# Fitting a helical minibinder to a DUF4376 protein

The surface our binder covers is a short strand, the loops around it and a small piece of helix. Arginines and histidines lie toward one end, an isoleucine and exposed tryptophans in the middle, and glutamates toward the other end. It belongs to a DUF4376 domain-containing protein from Morganellaceae.

The target sequence: MEFKGTPAPWIISDSGHSIMDSEQFIFADVRRHAILCRWHEKGFEYWDDEGASKDIGIETKQANANLIAAAPELLKALRELIQTHEYSLRIGYERIIELGGDCDSPELMINKDSSLNKAKAAIAKALGQQ

The starting minibinder, 78 residues long: GEPPTDEEKAILDRILLRLIEKMNDVLYSMDDAAEIEAEAEEIGDEEIAELAKQRQEDLEKKKKAVGEAMHIVKKKLD

Predicted starting complex, target first:
């Protein structure tokens, strides 16, 4: 399934507050202030009561912006890494069987790999398949 | 008054979420205006600094209005 969001690159605006597409159209804002979603259900009287909102600070906001901006490149790189790894397993299996050897099938080896499974789960989440 | 029905609660919850989103926009704009004021002061541009200060004052009024609206909705959900 292809990523259907705004194509890479995602660019942080000069102010550090926004994410832009490659044509410099802003499509997301990166917040410093955070309000607890549904704070009214958590025992708070006002939106700005201690614990109902917070200022995460400039450094944390910038770290969030950096990761958000890298997201499409990370997604593409991870998908390519998985694809290359699985292809290598399949080719290796076929060569061993062709030479009369015995080994686990590529499918069995893939199912055993917890890091590969975590990577696939992250991709599924990014593509809205969770 | 009478407590809200489940349907009325769902509507009030959606209204509160929209007000929270509005408050986030106001806070974002206030941060931006404060940064503009600081930058203008650094270069000695009094006209831009005053415009940024006026915008912060206007945003503060909006922040209070949205905050009041959120509290009104919260009281209806209690």
């Amino acid at each position: 399934m292809e990523f259907k969001g705004t194509p890479a690159p995602w660019i942080i605006s000069d102010s550090g507050h926004s994410i832009m597409d490659s044509e410099q159209f802003i499509f997301a804002d990166v917040r410093r202030h955070a309000i607890l979603c549904r704070w009214h259900e958590k025992g708070f009287e006002y939106w700005d009561d201690e614990g109902a909102s917070k200022d995460i600070g400039i450094e944390t906001k910038q770290a969030n912006a950096n990761l958000i901006a890298a997201a499409p490149e990370l997604l593409k790189a991870l998908r390519e890494l998985i694809q290359t790894h699985e292809y290598s397993l399949r080719i290796g299996y076929e060569r061993i069987i062709e030479l009369g050897g015995d080994c686990d099938s590529p499918e069995l080896m893939i199912n055993k790999d917890s890091s590969l499974n975590k990577a696939k789960a992250a991709i599924a989440k990014a593509l809205g398949q969770q | 008054g009478e407590p809200p029905t489940d349907e009325e609660k769902a509507i009030l919850d959606r209204i509160l979420l929209r007000l929270i989103e509005k408050m986030n926009d106001v806070l974002y704009s206030m941060d931006d205006a404060a940064e503009i004021e600081a930058e203008a002061e650094e270069i000695g541009d009094e006209e831009i600094a005053e415009l940024a200060k006026q915008r912060q004052e206007d945003l503060e009024k909006k922040k209070k209005a949205v905050g009041e609206a959120m509290h009104i909705v919260k009281k209806k959900l209690d």

Every structure and binding outcome here is a computed prediction, and none has been measured in an experiment.

The binder lays two helices against this surface. We compare each design with the reference, meaning the best design so far, which at first is the starting sequence.

## Along helix 2

Is K to L at binder position 74 worth making? Probably not, since binding is predicted to fall. The lysine rests against the target's W39 and H40 and forms a salt bridge with its E45. With leucine, the binder cannot be placed reliably on the target, so we have no new contacts to inspect. Losing the charge pair is a plausible cause, and we keep K74.

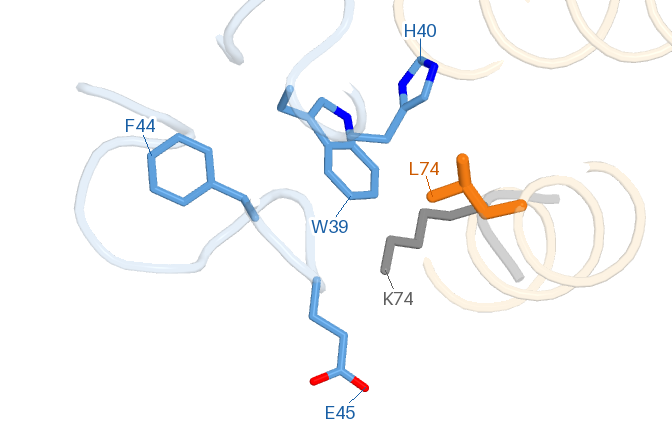
K to L at position 74, with the old side chain in gray, the new one in orange, and target residues W39, H40, F44 and E45 in blue. Each close-up shows one of several predicted models, with close polar atoms joined by dashes; the discussion ignores those that don't recur across predictions.

How does the design with A to L at position 65 fare? It is predicted to fare about as well as the reference. Neither side chain at this helix 2 site keeps up any contact with the target, so the added hydrophobic bulk apparently finds no partner there. The alanine stays.

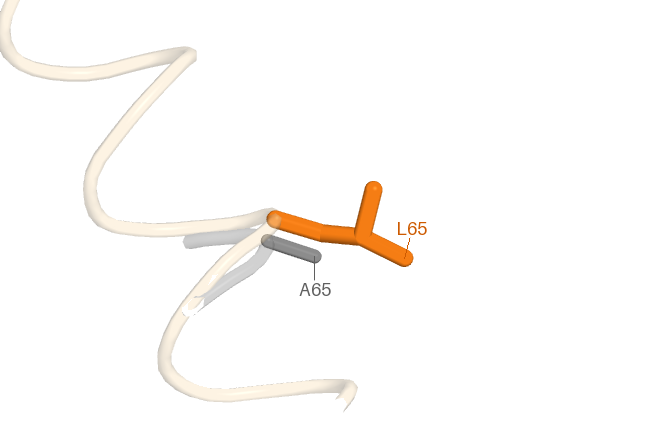
A to L at position 65, with no target residue near enough to draw.

## Helix 1 and the target's arginines and histidines

How does the binder hold the target with Y to E at position 28? It is predicted to bind more tightly than the reference. The tyrosine lies against target H17, D29 and R31, with hydrogen bonds to S18 and the backbone of H17. Glutamate instead lies along target R31 and R32 and hydrogen-bonds to the backbone of R32 and H33.

Its neighbours adjust too. Binder D31 gains a salt bridge with target R32, while binder N24 trades a backbone hydrogen bond with target R31 for packing against R31 and I35. A carboxylate is a good acceptor for backbone NH groups and probably suits this positively charged stretch. This design becomes the reference.

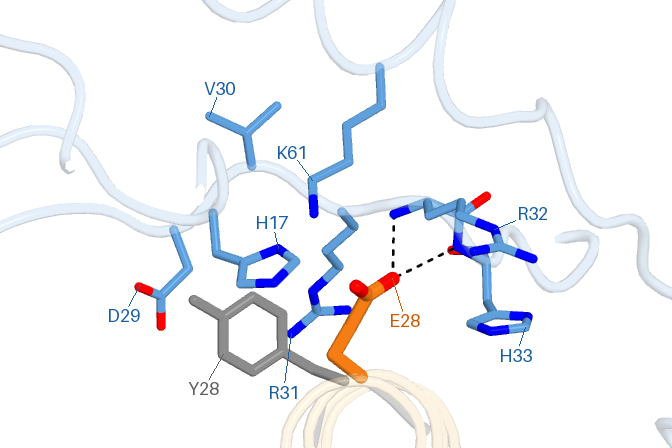
Y to E at position 28, shown with target residues including H17, D29, R31, R32 and H33.

Does D to K at position 13 leave binding stronger or weaker? Neither, as predicted binding looks about equal. Early in helix 1, the aspartate forms a salt bridge with target R38 and a hydrogen bond with H40, but sits near the like charge of E41. Lysine reverses the arrangement, pairing with target E41 while sitting near R38. With both signs on offer, the trade seems to cancel out, and we keep D13.

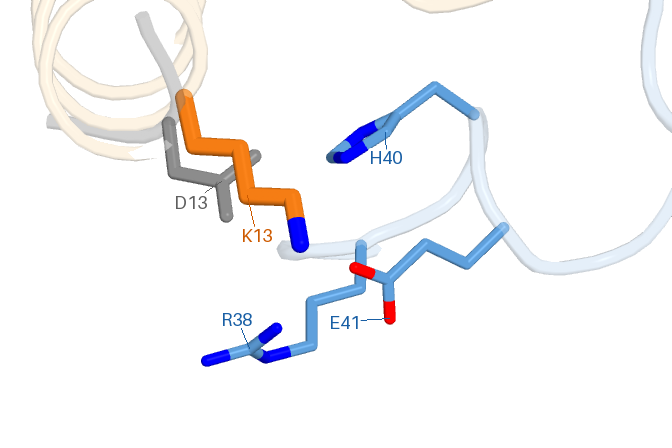
D to K at position 13, beside target R38, H40 and E41.

Is there anything to gain from D to H at position 32? Probably, yes: stronger binding is predicted. The aspartate, farther along helix 1, only grazes target H17, whereas histidine settles against that residue and hydrogen-bonds to it. An imidazole ring offers both a flat face and polar nitrogens, which may explain the closer fit. We carry H32 forward alongside E28.

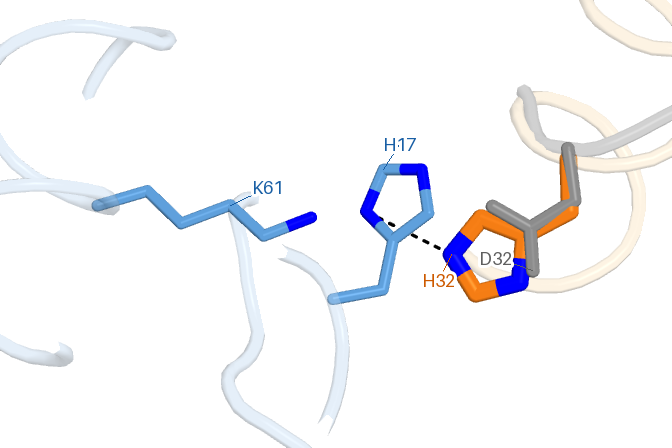
D to H at position 32, with target H17 and K61.

## Helix 2 and the target's tryptophans

How does K to T at position 74 fare against the reference? It fares worse in the prediction. Threonine touches target W39 and H40, but cannot replace the lysine's salt bridge with E45. Meanwhile binder L16 shifts from target H40 to W39, and binder D13 loses its hydrogen bond to target H40 and moves away from E41. Both leucine and threonine remove the charge at 74 and both do worse, which suggests that the charge matters. K74 stays.

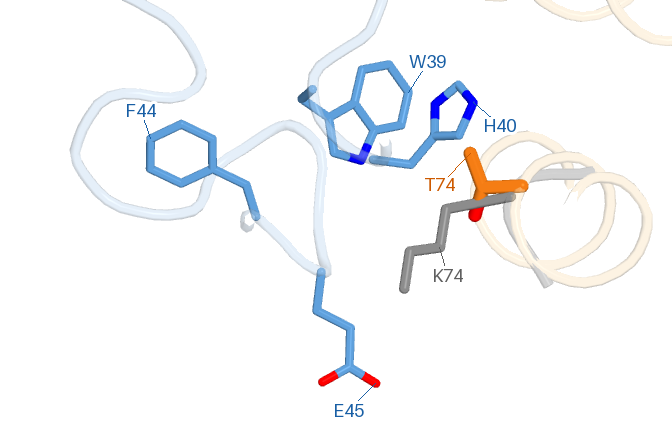
K to T at position 74, among target W39, H40, F44 and E45.

What happens to binding with K to L at position 63? The design is predicted to bind far more weakly than the reference. The lysine lies against target W47, and with leucine no dependable arrangement of the complex emerges. Lysine can lay its long carbon chain on an indole ring and bring a positive charge near the ring's face. A shorter, branched leucine may be unable to stand in, though without a reliable structure this remains an inference. We keep K63.

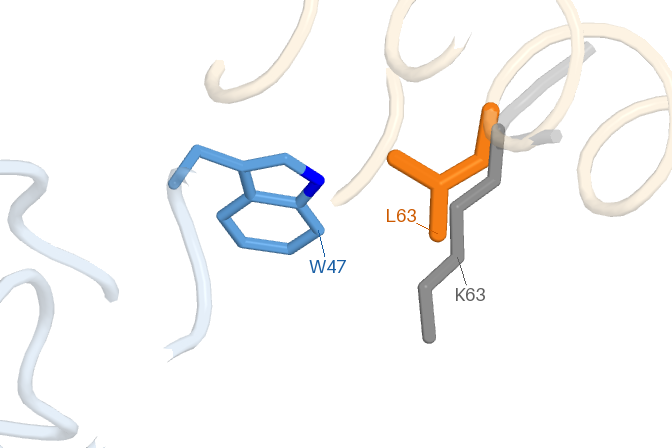
K to L at position 63, overlaid on the reference's pose beside target W47.

## The loops on either side of the strand

Is the binder better or worse off with E to N at position 28? Worse, according to the prediction. Asparagine keeps the hydrogen bond to the backbone of target R32, but gives up the one to H33 and the packing along R31 and R32. Binder I20 also loses touch with target C37. The shorter, neutral side chain seems to do only part of glutamate's job, so E28 remains.

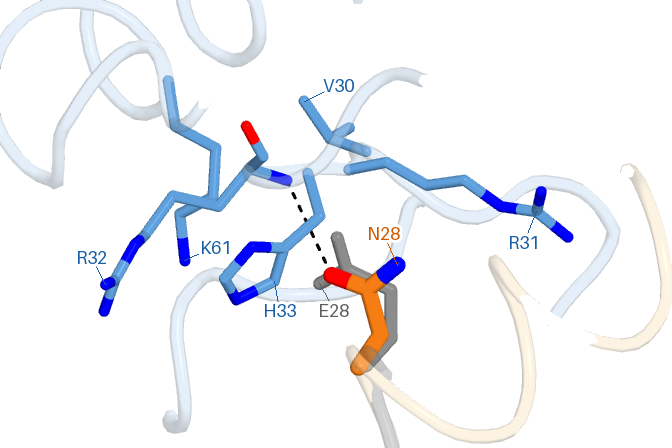
E to N at position 28, with target V30, R31, R32, H33 and K61.

Would H to F at position 71 pay off? Probably not, because binding is expected to weaken. Both rings at this helix 2 site rest against target E45 and Y46, so the contacts do not explain the difference. Histidine's polarity may be more welcome beside a glutamate, and we retain H71.

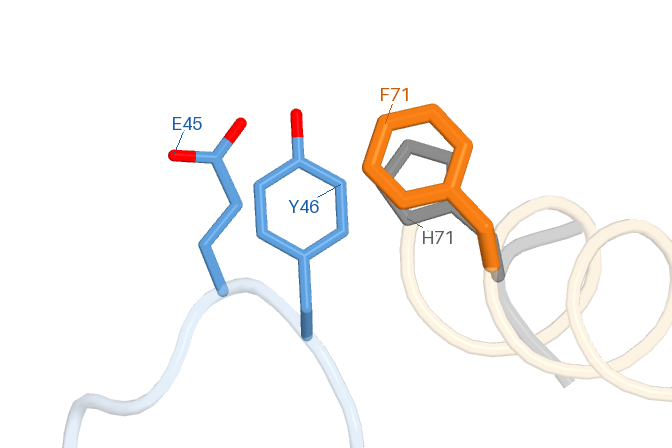
H to F at position 71, next to target E45 and Y46.

How does a design with D to W at position 31 fare? It is predicted to fare worse. The aspartate makes a salt bridge with target R32 and a hydrogen bond with H33. Tryptophan replaces these with packing against target H17, R32, I58 and K61, and binder E28 picks up a hydrogen bond to target H33. Touching a wider area apparently fails to repay the loss of well-matched polar partners. D31 stays.

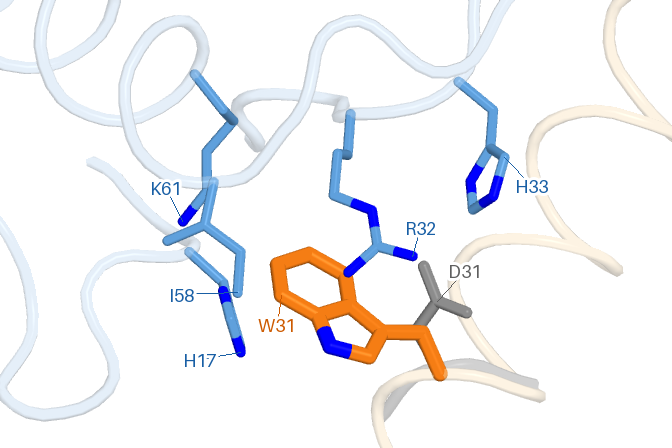
D to W at position 31, with target H17, R32, H33, I58 and K61.

## Early helix 2 and the middle of helix 1

How tightly does the design with K to E at position 53 bind? In the prediction, about as tightly as the reference. Neither residue at this helix 2 position has a lasting contact with the target, which probably explains why even a charge reversal goes unnoticed. The reference is unchanged.

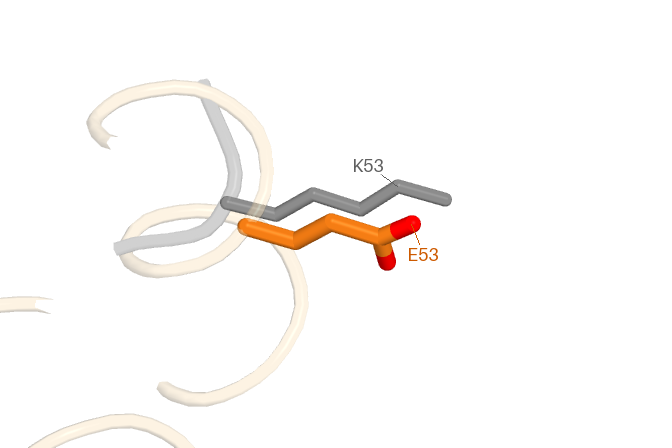
K to E at position 53, with no target residue within drawing range.

Does N to L at position 24 leave the binder's hold on the target stronger or weaker? Stronger, and by a large predicted margin. The asparagine, in the middle of helix 1, touches target R31 and I35. Leucine keeps those contacts and adds H33 and A34, so that it lies along the target's short strand. Burying an amide is costly unless it finds hydrogen-bond partners, and a nonpolar side chain of similar size probably fills this spot without that cost. L24 joins E28 and H32 in the reference.

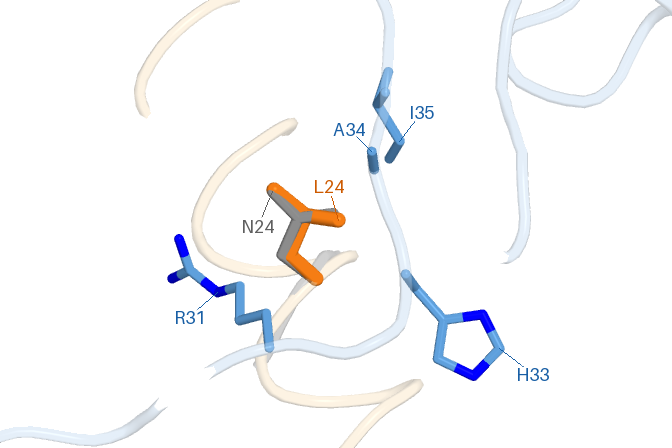
N to L at position 24, with target R31, H33, A34 and I35.

Is M to W at position 23 a change worth having? Very probably not, as binding is predicted to fall steeply. Methionine sits against target I35 and W47, and so does tryptophan. The losses appear around it: binder L27 and K63 both come away from target W47, and binder I20 from target C37. The rigid, bulky ring may prop open a region where flexible methionine lets its neighbours close in. We keep M23.

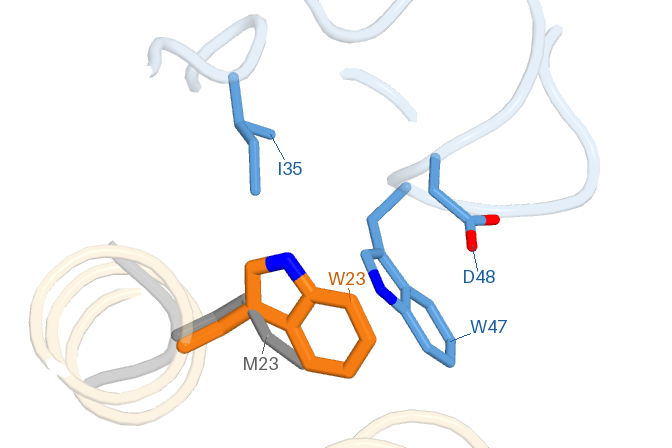
M to W at position 23, beside target I35, W47 and D48.

## The edges of the interface

How does D to T at position 13 fare? About equally, the prediction says. Threonine only brushes target R38 and H40, giving up the aspartate's salt bridge and hydrogen bond, but it also removes a negative charge from beside target E41. The loss and the relief may balance, or the site may simply contribute little. D13 is retained.

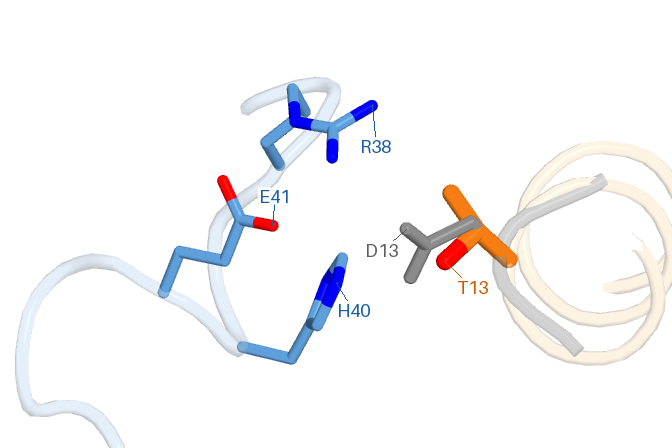
D to T at position 13, with target R38, H40 and E41.

How does binding compare after K to A at position 62? The design is expected to bind much as the reference does. Neither lysine nor alanine makes a persistent target contact here, and we keep the lysine. Notice the contrast with binder K63: one step along a helix turns a side chain by about a hundred degrees, so neighbours can have very different jobs.

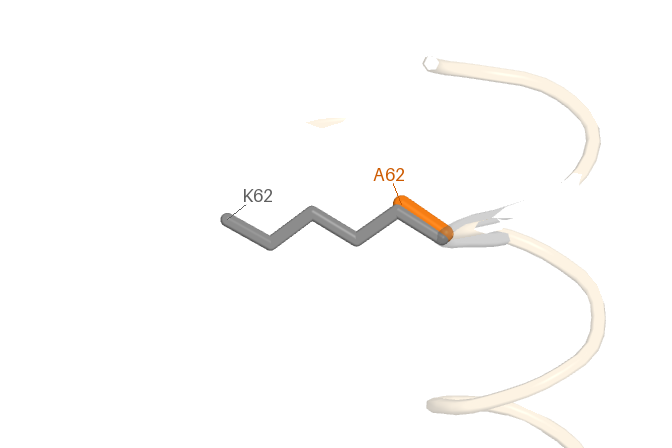
K to A at position 62, with no target residue close enough to show.

Is the binder better or worse off with D to P at position 13? Neither, for computed binding looks about equal. The aspartate's contacts with target R38 and H40 disappear, along with its closeness to E41, and proline makes no stable contact in their place. Proline usually strains a helix, so we should be cautious about what this tolerance means for folding. The reference stands.

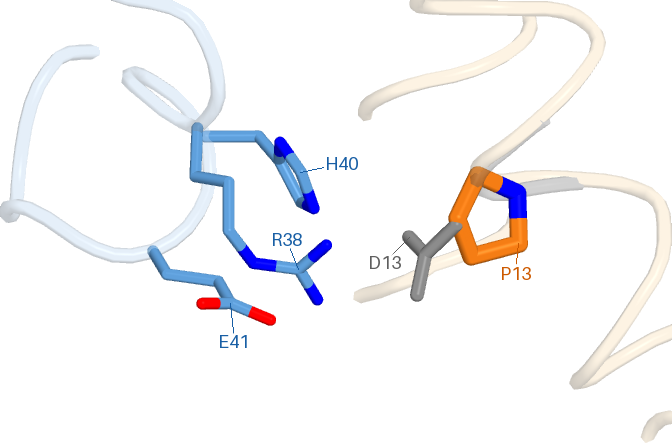
D to P at position 13, shown with target R38, H40 and E41.

Is D to E at position 13 worthwhile? Not for binding, where no real change is expected. Glutamate keeps the salt bridge with target R38 and the like-charge approach to E41, but lacks the hydrogen bond to H40. Since lysine, threonine, proline and glutamate all come out level with aspartate, this position probably adds little overall. D13 stays.

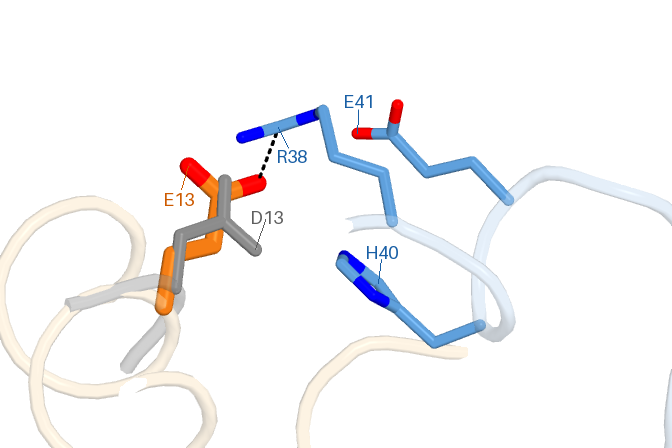
D to E at position 13, near target R38, H40 and E41.

How does E to K at position 28 fare? Its predicted binding is worse than the reference's. Lysine finds a salt bridge with target D29, but loses glutamate's packing against R31 and R32 and its hydrogen bonds to the backbone of R32 and H33. Binder D31 also loses its salt bridge with target R32. A positive side chain that cannot accept hydrogen bonds seems poorly matched to this loop, and we keep E28.

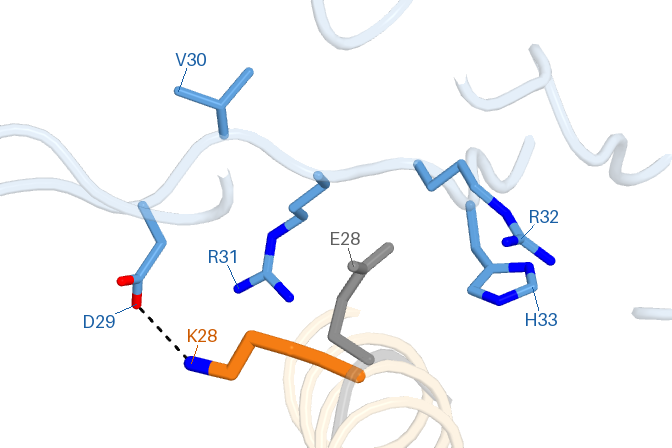
E to K at position 28, with target D29, V30, R31, R32 and H33.

## The whole interface

The best design combines N to L at position 24, Y to E at position 28 and D to H at position 32. It is predicted to bind far better than the starting design, and its interface is modelled with confidence.

Its sequence: GEPPTDEEKAILDRILLRLIEKMLDVLESMDHAAEIEAEAEEIGDEEIAELAKQRQEDLEKKKKAVGEAMHIVKKKLD

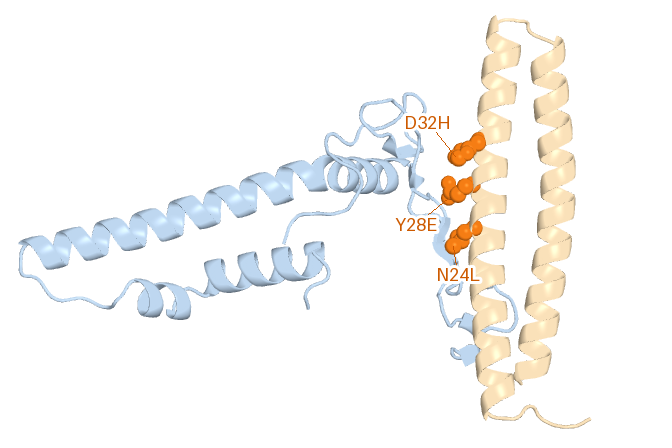
The whole final complex, with the target in pale blue, the binder in pale orange and the side chains that differ from the start as orange spheres.

So what does this target want from a binder? In the centre, the predictions favor nonpolar side chains of moderate size: leucine at 24 along the target's strand, and flexible methionine at 23 against target I35 and W47. Binder I20, L27 and M70 extend this patch, although no design tests them.

Around that centre, the predictions favor matched polar partners. On helix 1, these are glutamate at 28 and aspartate at 31, facing the target's R31 to H33 stretch, and histidine at 32 against target H17. On helix 2, they are lysine at 63 on target W47, histidine at 71 by target E45 and Y46, and lysine at 74 paired with target E45. Binder positions 13, 53, 62 and 65 look indifferent to the changes tried.

The predictions argue against tryptophan at 23 or 31, against giving up the negative charge at 28 or the positive charges at 63 and 74, and against phenylalanine at 71. They favor a snug hydrophobic middle with its charged and polar surroundings kept intact.